Nanobody variants against an Hpt domain-containing protein from Arthrobacter

Target sequence: MIDYAIESLPLYSPGTLKDLERELENPEACNAFVQISIGMWDQRFYRLSRAAEDRDERLLMDVILSIESSSRMLGLLQLAALAGVLKTRLKHQDLDGVVGLLPSLEQCGTRSMRELQAAYPA

Starting nanobody sequence: EVQLVESGGGLVQPGGSLTLSCAASGSTSGIKIMAWYRQAPGKKRELVAGITNKGLTDYMDSVKGRFTISRDNAKNSVYLQMNSLRAEDTAVYYCAASLSVNLLEQYWGQGTLVTVSS

The site was a mostly helical surface of the target. Ala29, Ala32, Phe33, Ile36 and Met40 formed a nonpolar strip, with Glu28 toward one end and Gln43 and Arg44 toward the other. The nanobody covered the strip with Ile33 of CDR1, Thr52 and Leu56 of CDR2, Val101 of CDR3 and framework Leu47. Its Lys32 formed a salt bridge with target Glu28, and its Asp58 another with target Arg44. Residues are numbered sequentially along each chain, without an antibody numbering scheme.

All structures and outcomes were computed rather than measured, with each change judged by how a structure prediction model scored the interface. The starting sequence served as the first running best.

1. Changing lysine 54 to valine and serine 98 to threonine gave a candidate that scored below the running best. In CDR2, Lys54 had rested against target Asn26 and Ala29, while Ser98 in CDR3 had no consistent partner on the target. The candidate could not be placed on the target with confidence, so there were no new contacts to interpret. The loss could not be assigned to either change from this pair alone, and neither was kept.

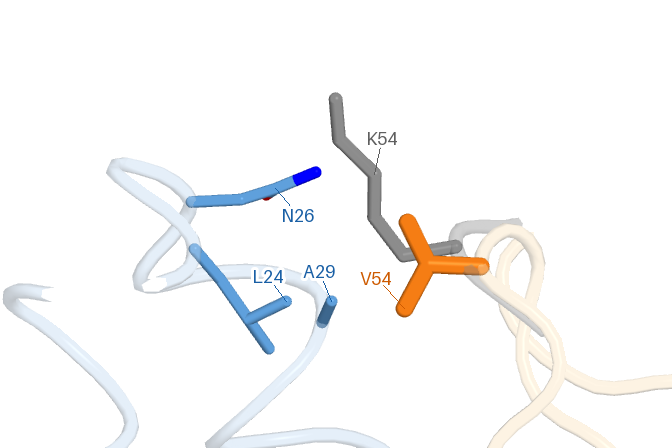
Lysine 54 to valine near target Leu24, Asn26 and Ala29, with the old side chain in gray, the new one in orange and the target's residues in blue. The close-ups each come from a single predicted structure, whose polar contacts are dashed; the text follows the consensus of the predictions, so the two can differ.

2. With isoleucine 51 changed to phenylalanine, the modelled interface deteriorated. This CDR2 residue had only grazed target Ile36, and the variant had no reliable predicted arrangement. So small a contact explains little, although a rigid aromatic ring may have disturbed the nanobody's own packing at the base of the loop.

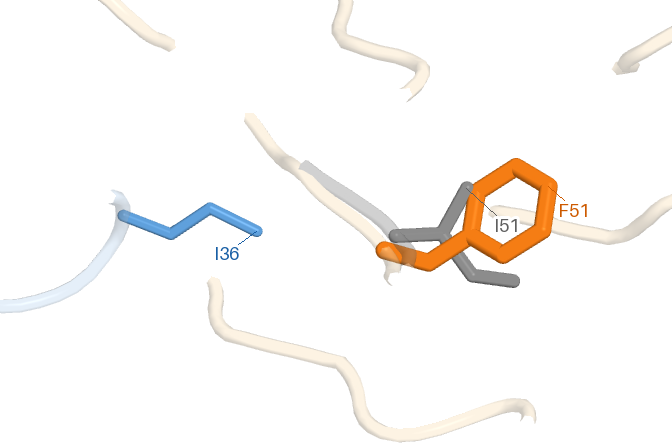
Isoleucine 51 to phenylalanine, shown with target Ile36.

3. The change of valine 101 to isoleucine scored below the running best. From CDR3, Val101 had touched target Asn31, Ala32 and Gln35 on the helix, as well as Ala122 at the chain's end. The prediction for the variant was too uncertain to show what became of these contacts. Isoleucine keeps valine's branch next to the backbone and adds one carbon, and that shape perhaps fitted the space poorly.

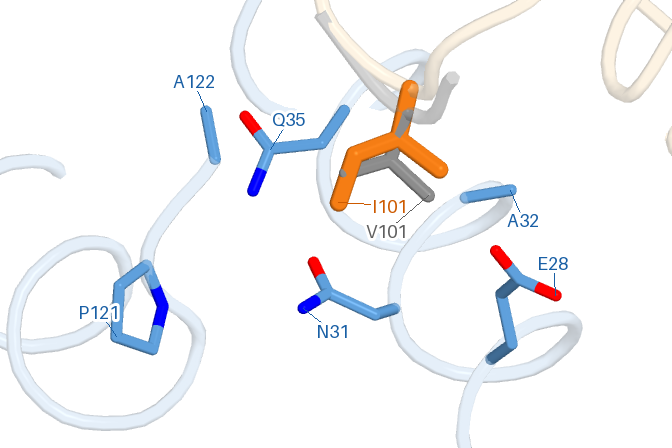
Valine 101 to isoleucine among target residues including Asn31, Ala32, Gln35 and Ala122.

4. When leucine 56 was changed to tyrosine, the modelled interface deteriorated sharply. Leu56 in CDR2 had lain against target Phe33, a natural pairing of an aliphatic side chain with an aromatic ring. No dependable complex emerged for the tyrosine variant. A plausible reading is that the larger ring and its polar hydroxyl could not be accommodated on this nonpolar patch.

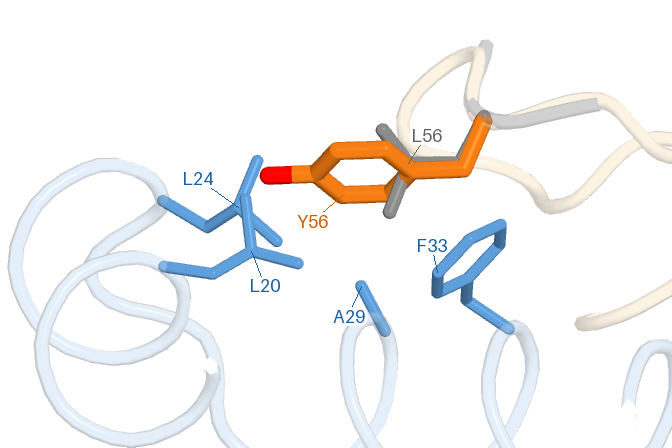
Leucine 56 to tyrosine, laid onto the earlier design's pose, with target Leu20, Leu24, Ala29 and Phe33.

5. Changing leucine 56 to asparagine put the candidate far below the running best. Again the binder's position was uncertain. Asparagine is close to leucine in size, but its amide needs hydrogen-bond partners that target Phe33 is ill suited to supply. Taken with tyrosine, this suggested that the position needed both a nonpolar surface and a suitable shape, and Leu56 stayed.

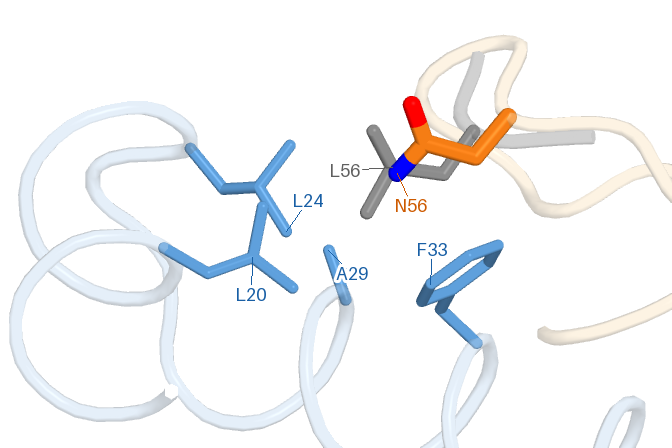
Leucine 56 to asparagine beside target Leu20, Leu24, Ala29 and Phe33.

6. A change of valine 101 to leucine scored about level with the running best. Leu101 kept the contacts with target Asn31, Ala32 and Ala122 and gave up the one with Gln35. Leucine and isoleucine have the same atoms, so their different outcomes suggested that branching farther from the backbone was easier to accommodate here. The starting sequence remained the running best.

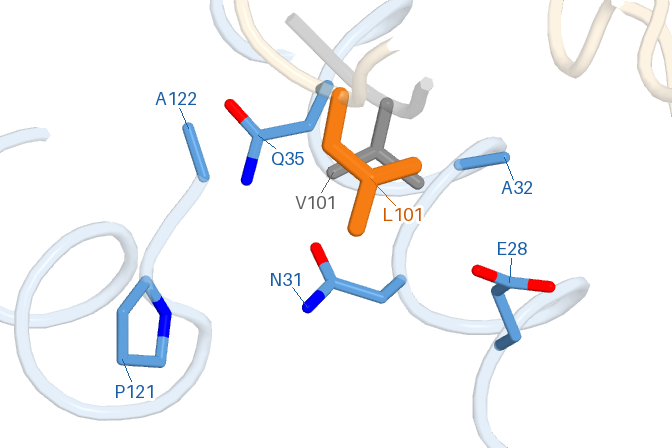
Valine 101 to leucine, with target Asn31, Ala32, Gln35 and Ala122 among the residues drawn.

7. The modelled interface improved when threonine 57 was changed to alanine. Both side chains at this CDR2 position only brushed target Phe33, so the local contacts did not explain the gain. Elsewhere, the binder's framework Asp61 came into contact with target Arg47, bringing opposite charges together. The smaller residue may have let this stretch of the nanobody settle differently. The candidate became the running best, and Ala57 was carried forward.

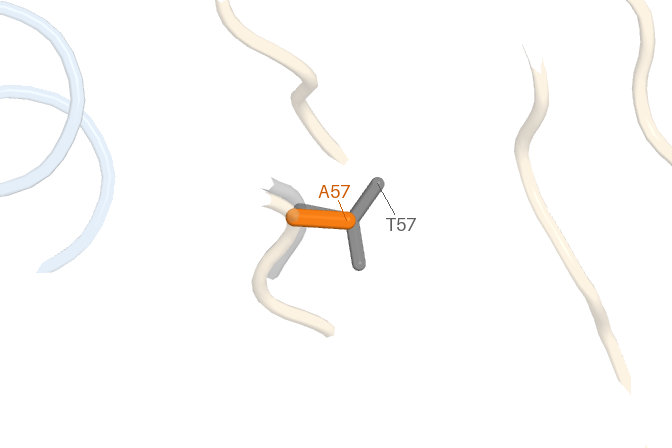
Threonine 57 to alanine, with no target residue close enough to be drawn.

8. This candidate combined leucine 56 to phenylalanine with tyrosine 59 to proline, and it scored far below the running best. By now Leu56 touched target Leu24 as well as Phe33, and Tyr59 made a backbone hydrogen bond to target Arg44. The variant gave no trustworthy complex. Phenylalanine may have crowded the nonpolar patch, and proline, which restricts the backbone and lacks an amide hydrogen, may have distorted the end of CDR2. Either or both could have been responsible.

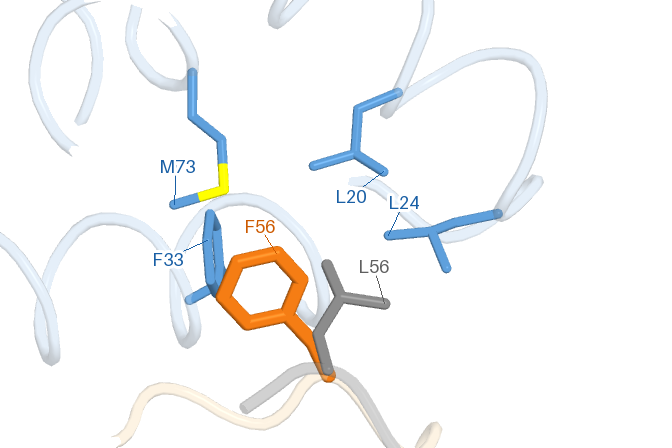
Leucine 56 to phenylalanine, laid onto the earlier design's pose, with target Leu20, Leu24, Phe33 and Met73.

9. A large deterioration of the modelled interface followed the change of asparagine 102 to leucine. Asn102 in CDR3 had touched only target Ala122, and the variant could not be positioned reliably. That contact hardly accounts for so large a loss. Asparagine adopts backbone angles that are costly for leucine, so an effect on the loop's shape is one possibility.

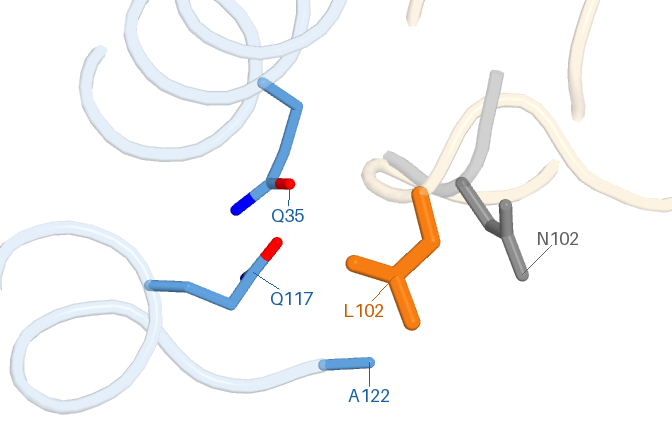
Asparagine 102 to leucine near target Gln35, Gln117 and Ala122.

10. Together, the changes of asparagine 53 to threonine and valine 101 to leucine scored above the running best. Position 53 in CDR2 skimmed target Ala29 both before and after. Leu101 again met target Asn31, Ala32 and Ala122 without Gln35. Contacts were also lost elsewhere, between binder Glu46 and target Gln43, binder Asp58 and target Met40, and binder Met60 and target Arg44, so the contacts offered no clear reason for the gain. Leucine alone had been neutral, which hinted at a role for Thr53, but that comparison predated Ala57. Both changes entered the new running best.

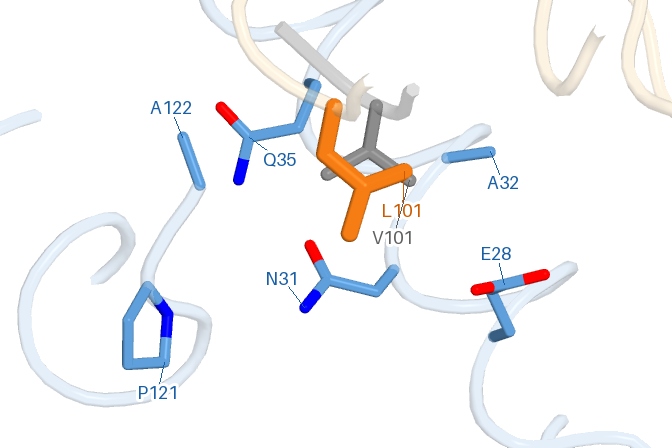
Valine 101 to leucine beside target Glu28, Asn31, Ala32, Gln35, Pro121 and Ala122.

11. With threonine 52 changed to isoleucine, the candidate scored far below the running best. Thr52 in CDR2 had sat against target Ala32 and Phe33, and Ile52 kept both while adding Ala29. However, binder Leu56 lost target Leu24, binder Asp61 lost target Arg47, and the binder's Arg38 came close to that same Arg47, an unfavorable meeting of positive charges. The bulkier side chain may have shifted the whole nanobody on the helix. An added local contact can carry costs far across an interface.

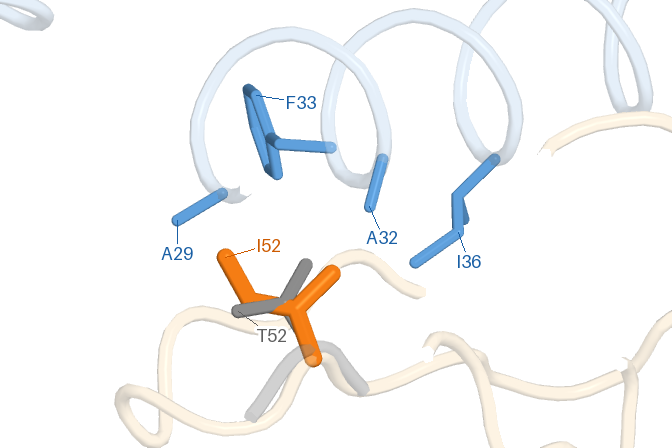
Threonine 52 to isoleucine with target Ala29, Ala32, Phe33 and Ile36.

12. On changing isoleucine 51 to tyrosine and leucine 101 to tyrosine, the modelled interface deteriorated greatly. Ile51 had made only marginal contact with target Ile36, whereas Leu101 had rested on target Asn31, Ala32 and Ala122. The new complex was too uncertain to read. Both changes put a large ring in place of an aliphatic side chain. The result agreed with the earlier phenylalanine at position 51, but did not separate the two effects.

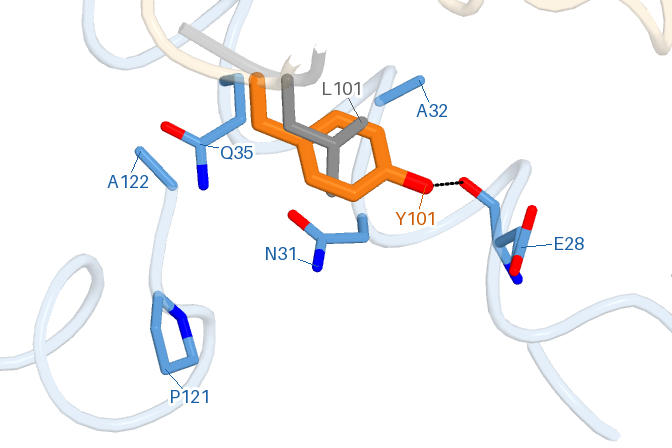
Leucine 101 to tyrosine among target residues including Asn31, Ala32, Gln35 and Ala122.

13. The change of lysine 54 to valine, made alone, improved the modelled interface. Lys54 had touched target Asn26 and Ala29, and Val54 kept only Ala29. A short nonpolar side chain suits the methyl group of alanine, and it may have avoided the cost of confining a flexible, charged lysine. The first candidate had included this same change and scored lower, so either its Thr98 was harmful or valine depended on the changes adopted since. Val54 was carried into the new running best.

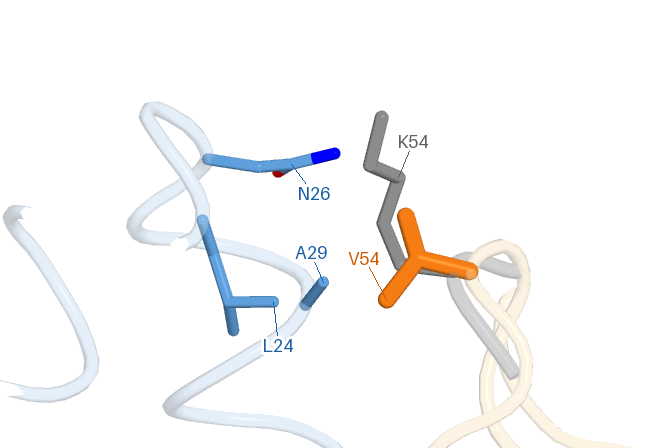
Lysine 54 to valine, shown with target Leu24, Asn26 and Ala29.

14. Changing leucine 104 to glycine left the modelled interface essentially unchanged. Neither residue at this CDR3 position made a persistent contact with the target, which probably explains why removing the whole side chain mattered so little. A residue can belong to a CDR without belonging to the interface. The running best kept Leu104.

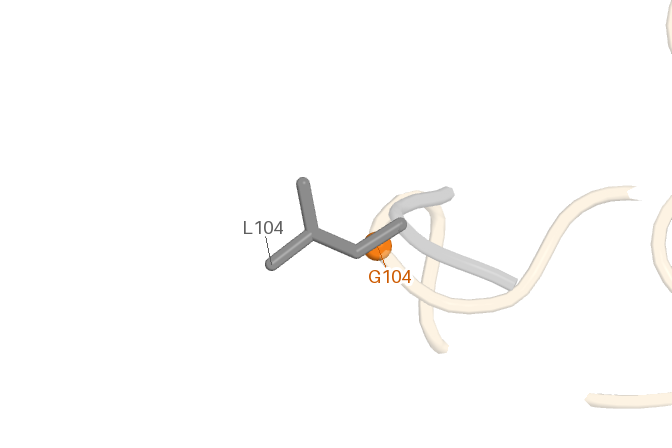
Leucine 104 to glycine, with no target residue near enough to appear.

15. The candidate with glycine 50 changed to aspartate scored far below the running best. Gly50, at the start of CDR2, had been just within reach of target Ile36, and the variant had no convincing placement. Aspartate would introduce both bulk and a negative charge beside the nonpolar target residues Ile36 and Met40. Glycine was probably useful here because it left room for the target to approach.

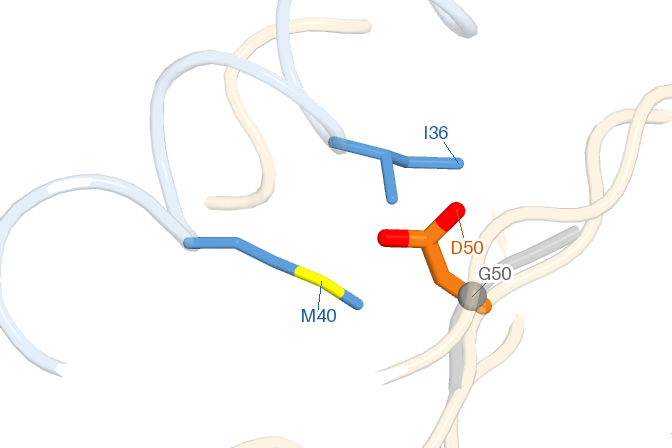
Glycine 50 to aspartate, laid onto the earlier design's pose, with target Ile36 and Met40.

16. When threonine 53 was changed to asparagine and leucine 101 to tyrosine, the modelled interface deteriorated steeply. Position 53 stayed in faint contact with target Asn26 and Ala29. Tyr101 retained leucine's partners, added target Gln35 and Glu28, and formed a hydrogen bond to the backbone of Glu28. Meanwhile binder Lys32 lost its packing against Glu28. The tyrosine may have competed with that lysine, but the return of Asn53 could also have contributed. Neither change was kept.

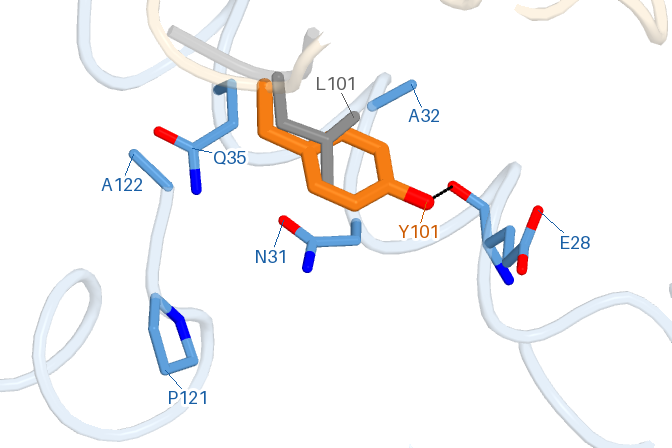
Leucine 101 to tyrosine with target Glu28, Asn31, Ala32, Gln35, Pro121 and Ala122.

The best design overall was candidate 13, which scored far above the start and had a confidently predicted interface. It carried asparagine 53 to threonine, lysine 54 to valine, threonine 57 to alanine and valine 101 to leucine.

Final nanobody sequence: EVQLVESGGGLVQPGGSLTLSCAASGSTSGIKIMAWYRQAPGKKRELVAGITTVGLADYMDSVKGRFTISRDNAKNSVYLQMNSLRAEDTAVYYCAASLSLNLLEQYWGQGTLVTVSS

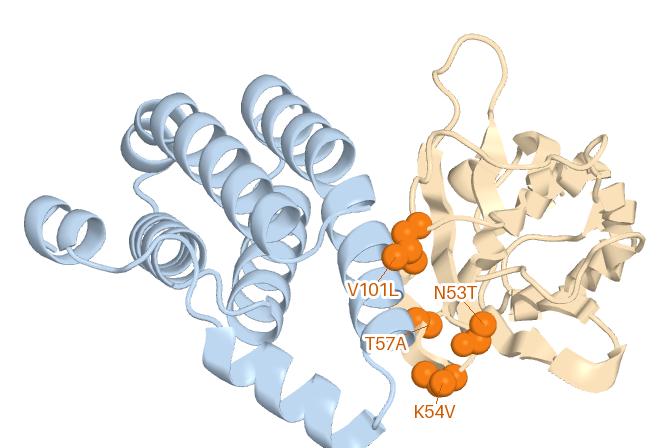
The whole final complex, with the target in pale blue, the binder in pale orange and the side chains that differ from the start as orange spheres.

Against this target, the predictions favored small and medium side chains, mostly aliphatic, over the nonpolar surface. In the final design, binder Leu56 lay against target Leu20, Leu24 and Phe33, and binder Val54 against target Ala29. The binder's Ile33, Thr52 and Leu101 surrounded target Ala32, and also reached target Ile36, Phe33 and Ala122 respectively. Ala57 in the binder was favored despite little direct contact, as was Thr53 in combination with Leu101.

Polar contacts flanked this center. Binder Lys32, Asp58 and Asp61 formed salt bridges with target Glu28, Arg44 and Arg47 respectively, and Asp58 also hydrogen bonded to target Ser37. Backbone hydrogen bonds joined binder Leu47 to target Gln43 and binder Tyr59 to target Arg44, while Leu47 also covered target Met40. None of these binder positions was changed alone, so the case for keeping them rests on the modelled structure.

The predictions disfavored every candidate with an aromatic ring at binder position 51, 56 or 101, although the tyrosine at 101 was never tested alone. They also disfavored asparagine at 56, aspartate at 50, isoleucine at 52 or 101, and leucine at 102. What they favored was a compact, closely fitting nonpolar center with complementary charges on either side, and extra contacts from a larger side chain were no assurance of a better modelled interface.